The target is a MADF domain-containing protein from Rhipicephalinae.

Target sequence: MDVEAFLEEVRLYPFLYDKTLPNYKDKEEKMNRWDLIGVLFGLTGMQAMLKFKNVRDRWMKIVSGVESSTRSGAPGNAGKIKWPLFAIIDNILRRTPHYAEK

Starting nanobody (both chains are numbered sequentially): QVQLVESGGGLVQVGGSLRLSCVVSGSTISGALLGWYRQAPGKRREMVADIVDPSLIGYAGSVKGRFTISRDNAKKTSYLQMNNVKPEDTGVYYCRLNGAGDYWGQGTQVTVSS

Predicted starting complex, target first:
């Protein structure tokens, strides 16, 4: 499964991850959207939702660790952020109010 | 080569109706997602509606109850019926096909006048 294509698809629907949007708390609408995304990638809606959660959780760990280790100076070197999906997921999540404060 | 051609855009008065069509050539649409997205000046492109089959349809909250997406697989065509249009519906409307590949049309302008 092409995880980059999956993340690009999720990016089209910010209400899945941006708490400031009206439909963020609408569980039925979010699950319907995960079902639609899942069809494109051979996943159930639940599997699609969990895959995004896993990517987001890893991103949160990297950002918290990277931000902590590079607080006073230049950013960490390439060895600290070798995850190929980081640029994509960082672009998606860095702008959300909940995660942007990190 | 795959082409998506939107039509049916134009000027419509607030409260009025408009029907957009998107004809797909060069690919099957069976089993694929067909969608409509829109973009107003200075804003990001947003999903309006999409459909895989009658049991799996999505609408943006802002258009639910007013817009209806449908598809005719024999004619390789996607439709967006826009009823009770509002000024915020103004924008360029893009057709999308996502199946064996992900394709976008070039857009059709919809302008809602008061």
């Amino acid at each position: 499964m092409d995880v980059e294509a999956f993340l690009e698809e999720v990016r089209l629907y910010p209400f899945l991850y941006d708490k400031t949007l009206p439909n963020y708390k609408d569980k039925e609408e979010k699950m319907n959207r995960w079902d639609l995304i899942g069809v494109l990638f051979g996943l159930t809606g639940m599997q699609a939702m969990l895959k995004f959660k896993n990517v987001r959780d890893r991103w949160m760990k990297i950002v918290s660790g990277v931000e902590s280790s590079t607080r006073s100076g230049a950013p960490g070197n390439a060895g600290k952020i070798k995850w190929p999906l980081f640029a994509i997921i960082d672009n998606i999540l860095r702008r959300t109010p909940h995660y942007a404060e990190k | 080569q795959v082409q998506l051609v939107e039509s049916g855009g134009g000027l419509v008065q607030v409260g009025g109706s408009l029907r957009l069509s998107c004809v797909v050539s060069g690919s099957t649409i069976s089993g694929a997602l067909l969608g409509w997205y829109r973009q107003a000046p200075g804003k990001r492109r947003e999903m309006v509606a999409d459909i895989v089959d009658p049991s799996l349809i999505g609408y943006a909250g802002s258009v639910k109850g007013r817009f209806t997406i449908s598809r005719d697989n024999a004619k390789k065509t996607s439709y967006l019926q826009m009823n009770n249009v509002k000024p915020e519906d103004t924008g360029v409307y893009y057709c999308r096909l996502n199946g064996a590949g992900d394709y976008w049309g070039q857009g059709t302008q919809v302008t809602v006048s008061s």

All structures and binding effects here come from computation, and none has been measured.

## Trial 1: positions 50 and 59

The binder's CDR2 takes D50->Q and Y59->S, and the modelled interaction gets much weaker. D50 forms a salt bridge with target R33, while Y59 only grazes target E29. The variant cannot be placed reliably. Losing the negative charge is a plausible cause, though Y59->S may contribute.

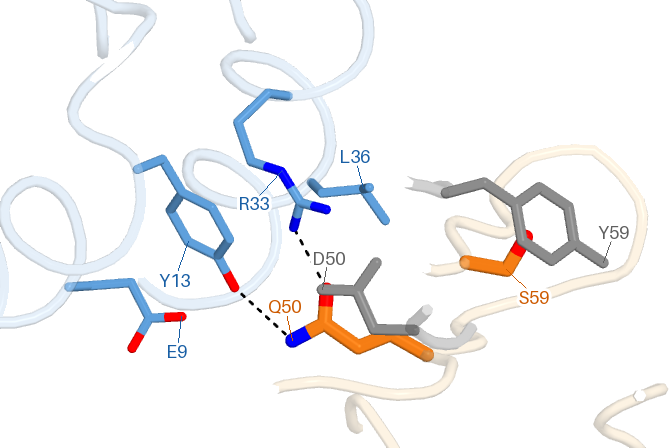
D50->Q and Y59->S near target E9, Y13, R33 and L36, with old side chains gray, new ones orange and target residues blue. Dashes in these pictures mark polar contacts in a single prediction; only those that persist from model to model count as bonds in the text.

## Trial 2: position 57

I57->W, in CDR2, is predicted to be helpful and gives the new working design. Both residues hydrogen-bond to target N32 through the backbone, so the contacts do not explain the gain.

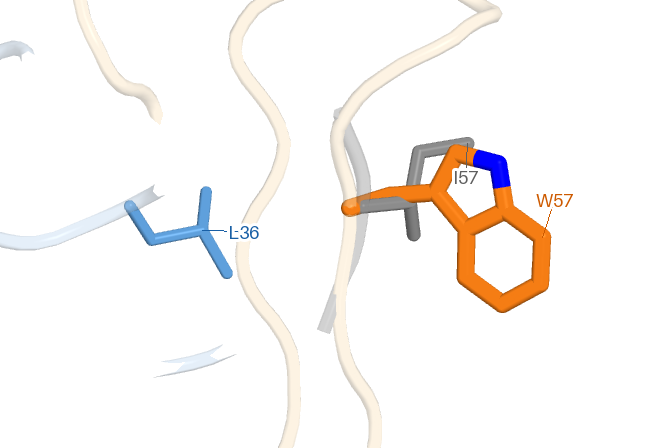
I57->W beside target L36.

## Trial 3: positions 100 and 101

With A100->E and G101->R in CDR3, the binder is far less likely to bind, by the model. Neither original residue holds a steady contact, and the variant has no dependable pose. Long, charged side chains may disturb the loop's shape.

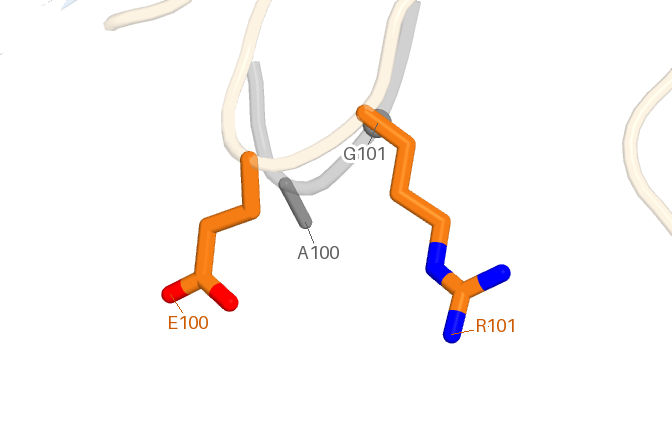
A100->E and G101->R overlaid on the earlier pose, with no target residue close enough to draw.

## Trial 4: positions 50 and 52

D50->Y and V52->S, both in CDR2, are predicted to destabilize the complex severely. Tyrosine cannot keep the salt bridge to target R33, and serine offers less nonpolar surface than the valine resting against target V39. Either could explain why the model finds no convincing placement.

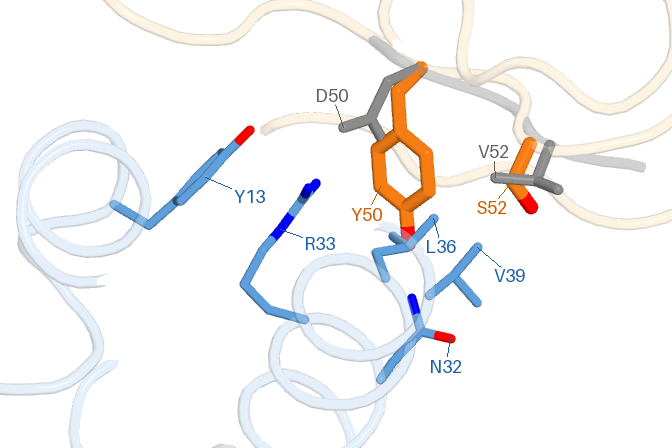
D50->Y and V52->S overlaid on the earlier pose, near target Y13, N32, R33, L36 and V39.

## Trial 5: positions 33 and 58

Combining L33->Q in CDR1 with G58->N in CDR2 is far inferior by the score. Glutamine keeps leucine's contact with target L40 and adds a hydrogen bond to the backbone of target L36. Asparagine brushes target N32, R33 and L36 as glycine does, plus E29. The new bond may not repay the cost of putting a polar amide among leucines.

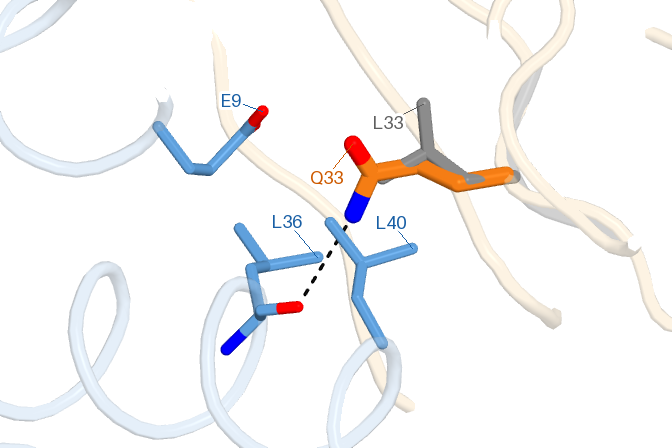
L33->Q near target E9, L36 and L40.

## Trial 6: positions 52 and 58

The modelled interaction weakens sharply with V52->M and G58->Y in CDR2. V52 lies against target V39, and G58 skims target N32, R33 and L36. Both replacements add bulk, so crowding is possible, but the variant's pose is too uncertain to tell.

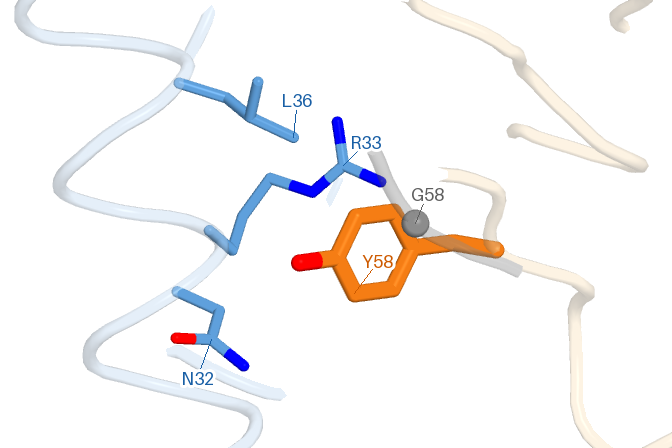
G58->Y near target N32, R33 and L36.

## Trial 7: positions 33 and 58

L33->I in CDR1 with G58->R in CDR2 is predicted to be very harmful. No reliable pose emerges. Isoleucine branches closer to the backbone and may fit target L40 differently, while arginine would bring positive charge near target R33.

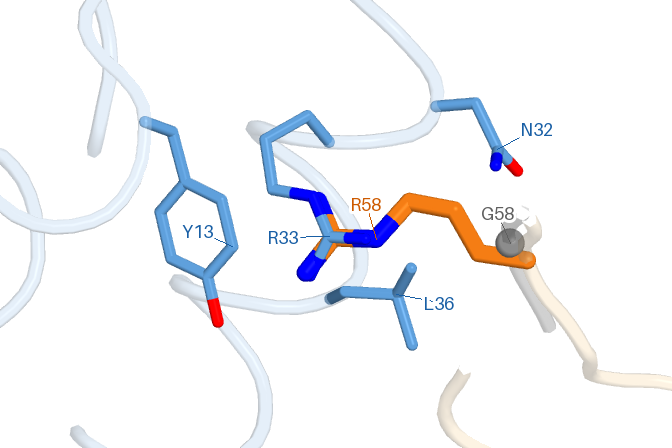
G58->R overlaid on the earlier pose, near target Y13, N32, R33 and L36.

## Trial 8: positions 58 and 96

G58->F in CDR2 and R96->K in CDR3 make binding much less likely, by the model. The variant's placement is uncertain. Lysine keeps the charge of R96, which pairs with target E9, but has less reach and fewer hydrogen-bond donors. The phenyl ring may also suit the charged surroundings of position 58 poorly.

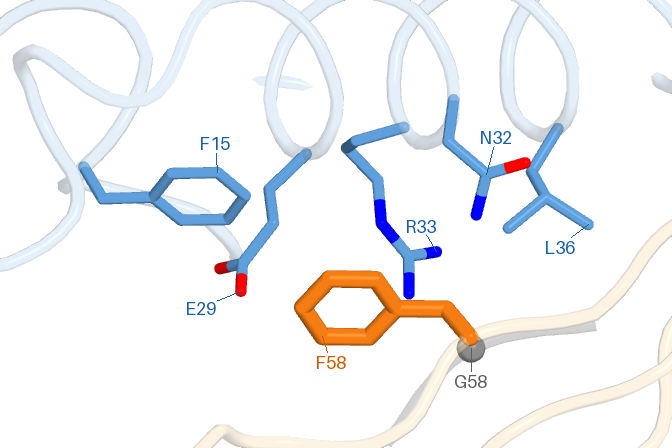
G58->F near target F15, E29, N32, R33 and L36.

## Trial 9: positions 58 and 96

A large predicted destabilization follows G58->N in CDR2 and R96->A in CDR3. N58 again makes only glancing contacts. Alanine gives up the salt bridge to target E9, which now hydrogen-bonds to the backbone of binder A100. Binder N98 leaves target L40, and binder D102 is no longer near the like-charged E9. This suggests that R96 helps position CDR3, although G58->N is not cleared of blame.

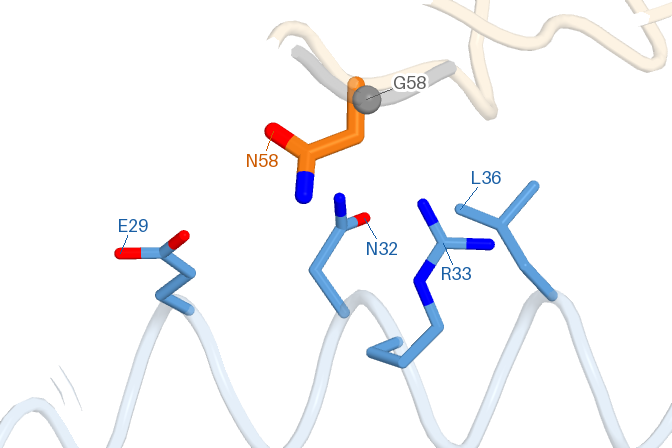
G58->N near target E29, N32, R33 and L36.

## Trial 10: positions 58 and 98

G58->A in CDR2 with N98->A in CDR3 is superior by the score, and both enter the working design. The contacts barely change: position 58 still grazes target N32, R33 and L36, and position 98 still meets target L40. Alanine may stiffen CDR2 or suit the leucine better than asparagine does, but the effects cannot be separated.

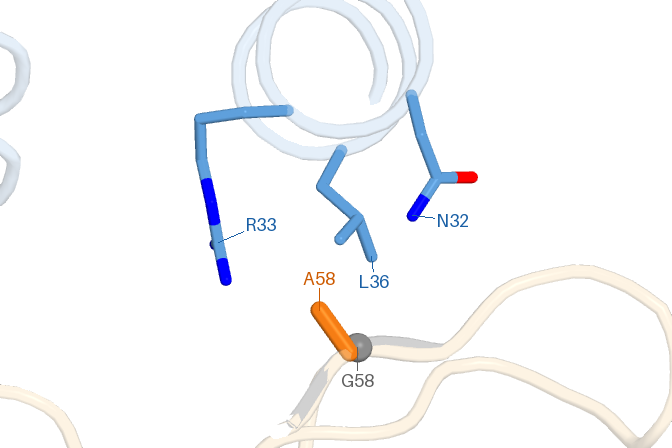
G58->A near target N32, R33 and L36.

## Trial 11: positions 52 and 58

With V52->I and A58->H in CDR2, the modelled interaction gets stronger, and both are carried forward. V52 by now only skims target L36 and V39, whereas the longer isoleucine sits against both. Histidine turns alanine's faint contacts into packing against target F15, E29 and R33, with hydrogen bonds to E29 and R33. Its ring can both donate and accept hydrogen bonds, which seems apt for this mixed patch. Either replacement, or both, may supply the gain.

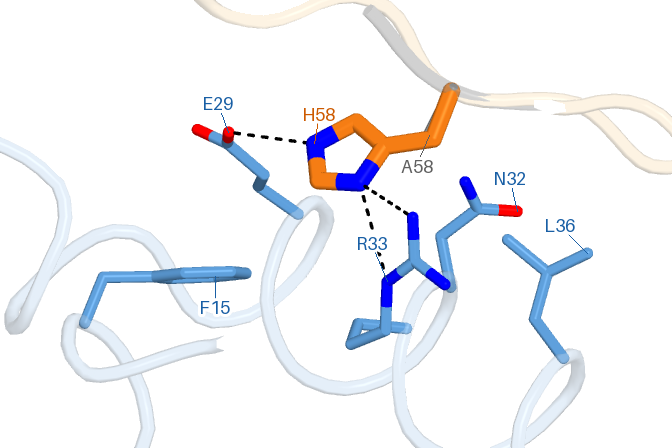
A58->H near target F15, E29, N32, R33 and L36.

## Trial 12: position 56

On its own, L56->F in CDR2 is predicted to be strongly harmful. Leucine lies against target D35 and L36, while phenylalanine keeps only L36. The binder also loses the contacts of its L33 with target L40, I52 with V39, and W57 with N32. Its framework gains others: Y37 meets target L12, R44 meets target R11, and M47 forms a backbone-to-backbone hydrogen bond with L12. The ring apparently shifts the binder into a poorer position.

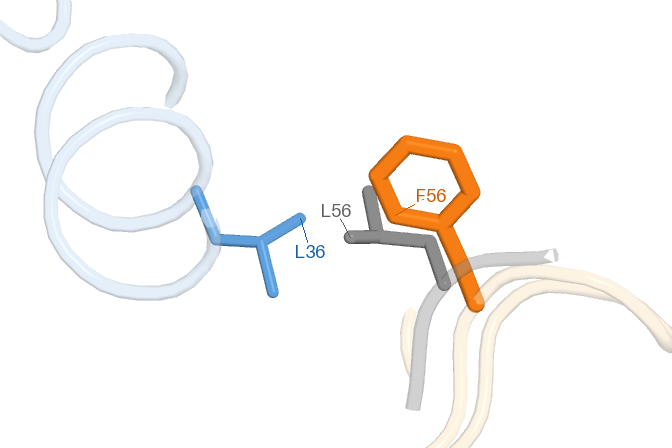
L56->F beside target L36, with the old binder overlaid on the new pose.

## Trial 13: positions 56 and 96

L56->F in CDR2 together with R96->Q in CDR3 leaves a design far inferior by the score, with no trustworthy pose. Besides replacing the leucine against target D35 and L36, already unfavorable alone, it removes the charge that pairs with target E9.

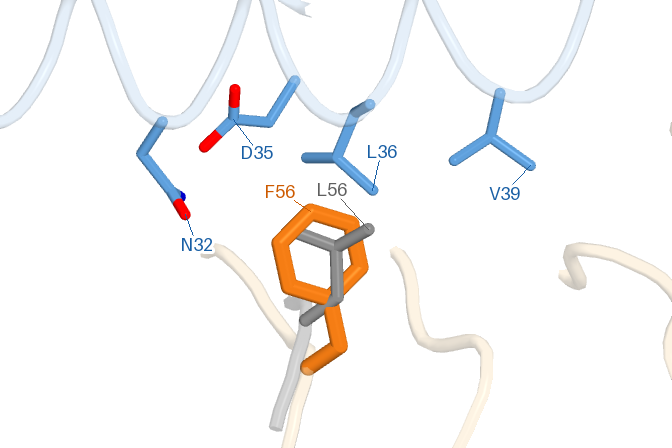
L56->F overlaid on the earlier pose, near target N32, D35, L36 and V39.

## Trial 14: positions 50 and 58

The model rates binding far less likely after D50->E and H58->L in CDR2, and cannot settle on a placement. Glutamate keeps the charge but may be too long for the salt bridge to target R33. Leucine cannot make histidine's hydrogen bonds to target E29 and R33.

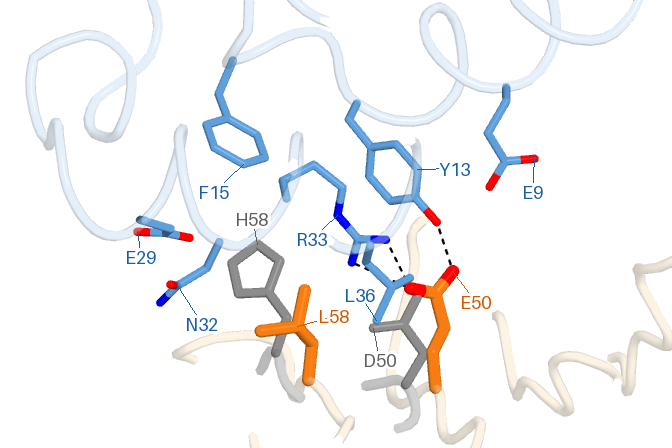
H58->L and D50->E near target E9, Y13, F15, E29, N32, R33 and L36.

## Trial 15: positions 96 and 99

R96->L and G99->R in CDR3 are predicted to destabilize the complex greatly. Leucine cannot form a salt bridge with target E9, and the new arginine replaces a glycine that just grazes the nonpolar target L40. The pose is unreliable, but relocating the charge apparently does not compensate.

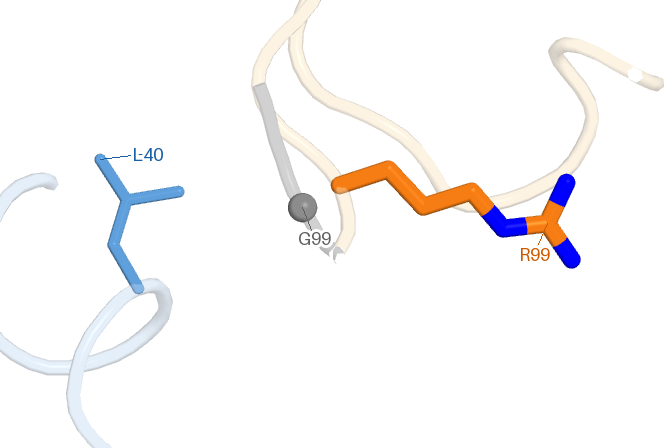
G99->R overlaid on the earlier pose, near target L40.

## Trial 16: positions 50 and 56

D50->E and L56->Q in CDR2 give a much weaker modelled interaction and no clear pose. The acid facing target R33 grows longer, and the leucine against target D35 and L36 becomes polar. Either change could spoil the fit.

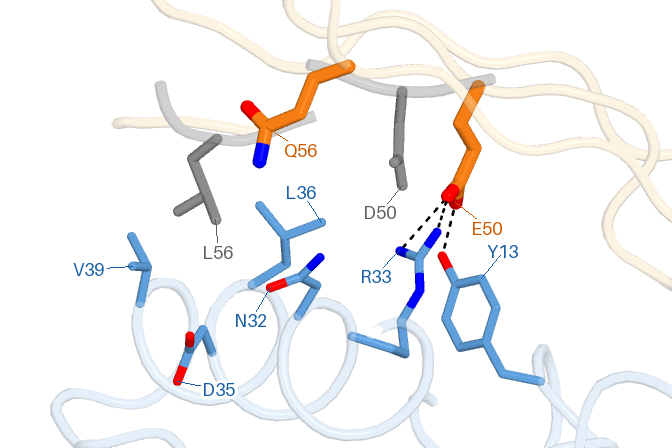
D50->E and L56->Q overlaid on the earlier pose, near target Y13, N32, R33, D35, L36 and V39.

## Trial 17: positions 58 and 98

H58->G in CDR2 and A98->N in CDR3 restore starting residues and are predicted to be very harmful. Position 98 still meets target L40, but glycine only brushes target N32, R33 and L36. Histidine's lost packing and hydrogen bonds are the likelier cause, though not an isolated one.

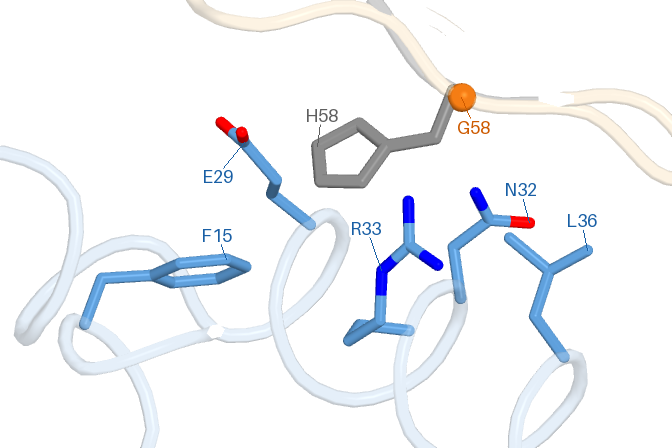
H58->G near target F15, E29, N32, R33 and L36.

## What the predictions favor

The best design comes from trial 11 and carries V52->I, I57->W, G58->H and N98->A. It is far superior to the start by the score, with a confidently predicted interface.

Final sequence: QVQLVESGGGLVQVGGSLRLSCVVSGSTISGALLGWYRQAPGKRREMVADIIDPSLWHYAGSVKGRFTISRDNAKKTSYLQMNNVKPEDTGVYYCRLAGAGDYWGQGTQVTVSS

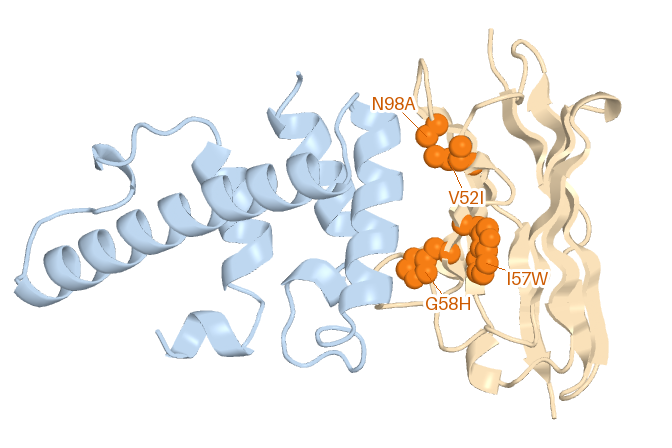
The final complex, with the target pale blue, the binder pale orange and side chains that differ from the start as orange spheres.

Against this mostly helical site, the predictions favor aspartate at binder position 50 for target R33 and arginine at 96 for target E9. Every variant altering either fares much worse, even with charge preserved, though each includes a second replacement.

Target L36, V39 and L40 appear to suit aliphatic partners: binder L33, I52, L56 and A98. Tryptophan is preferred to isoleucine at 57. Histidine at 58 supplies packing and hydrogen bonding around target F15, E29 and R33. Framework Y37 and M47 meet target Y13 but remain untested, as do the like-charge pairings of binder R44 with target R95 and binder D102 with target E9.

The clearest thing to avoid is phenylalanine at 56. On evidence from paired replacements, the predictions also disfavor polar residues at 33, 52 and 56, large side chains other than histidine at 58, and new charges at 99 to 101.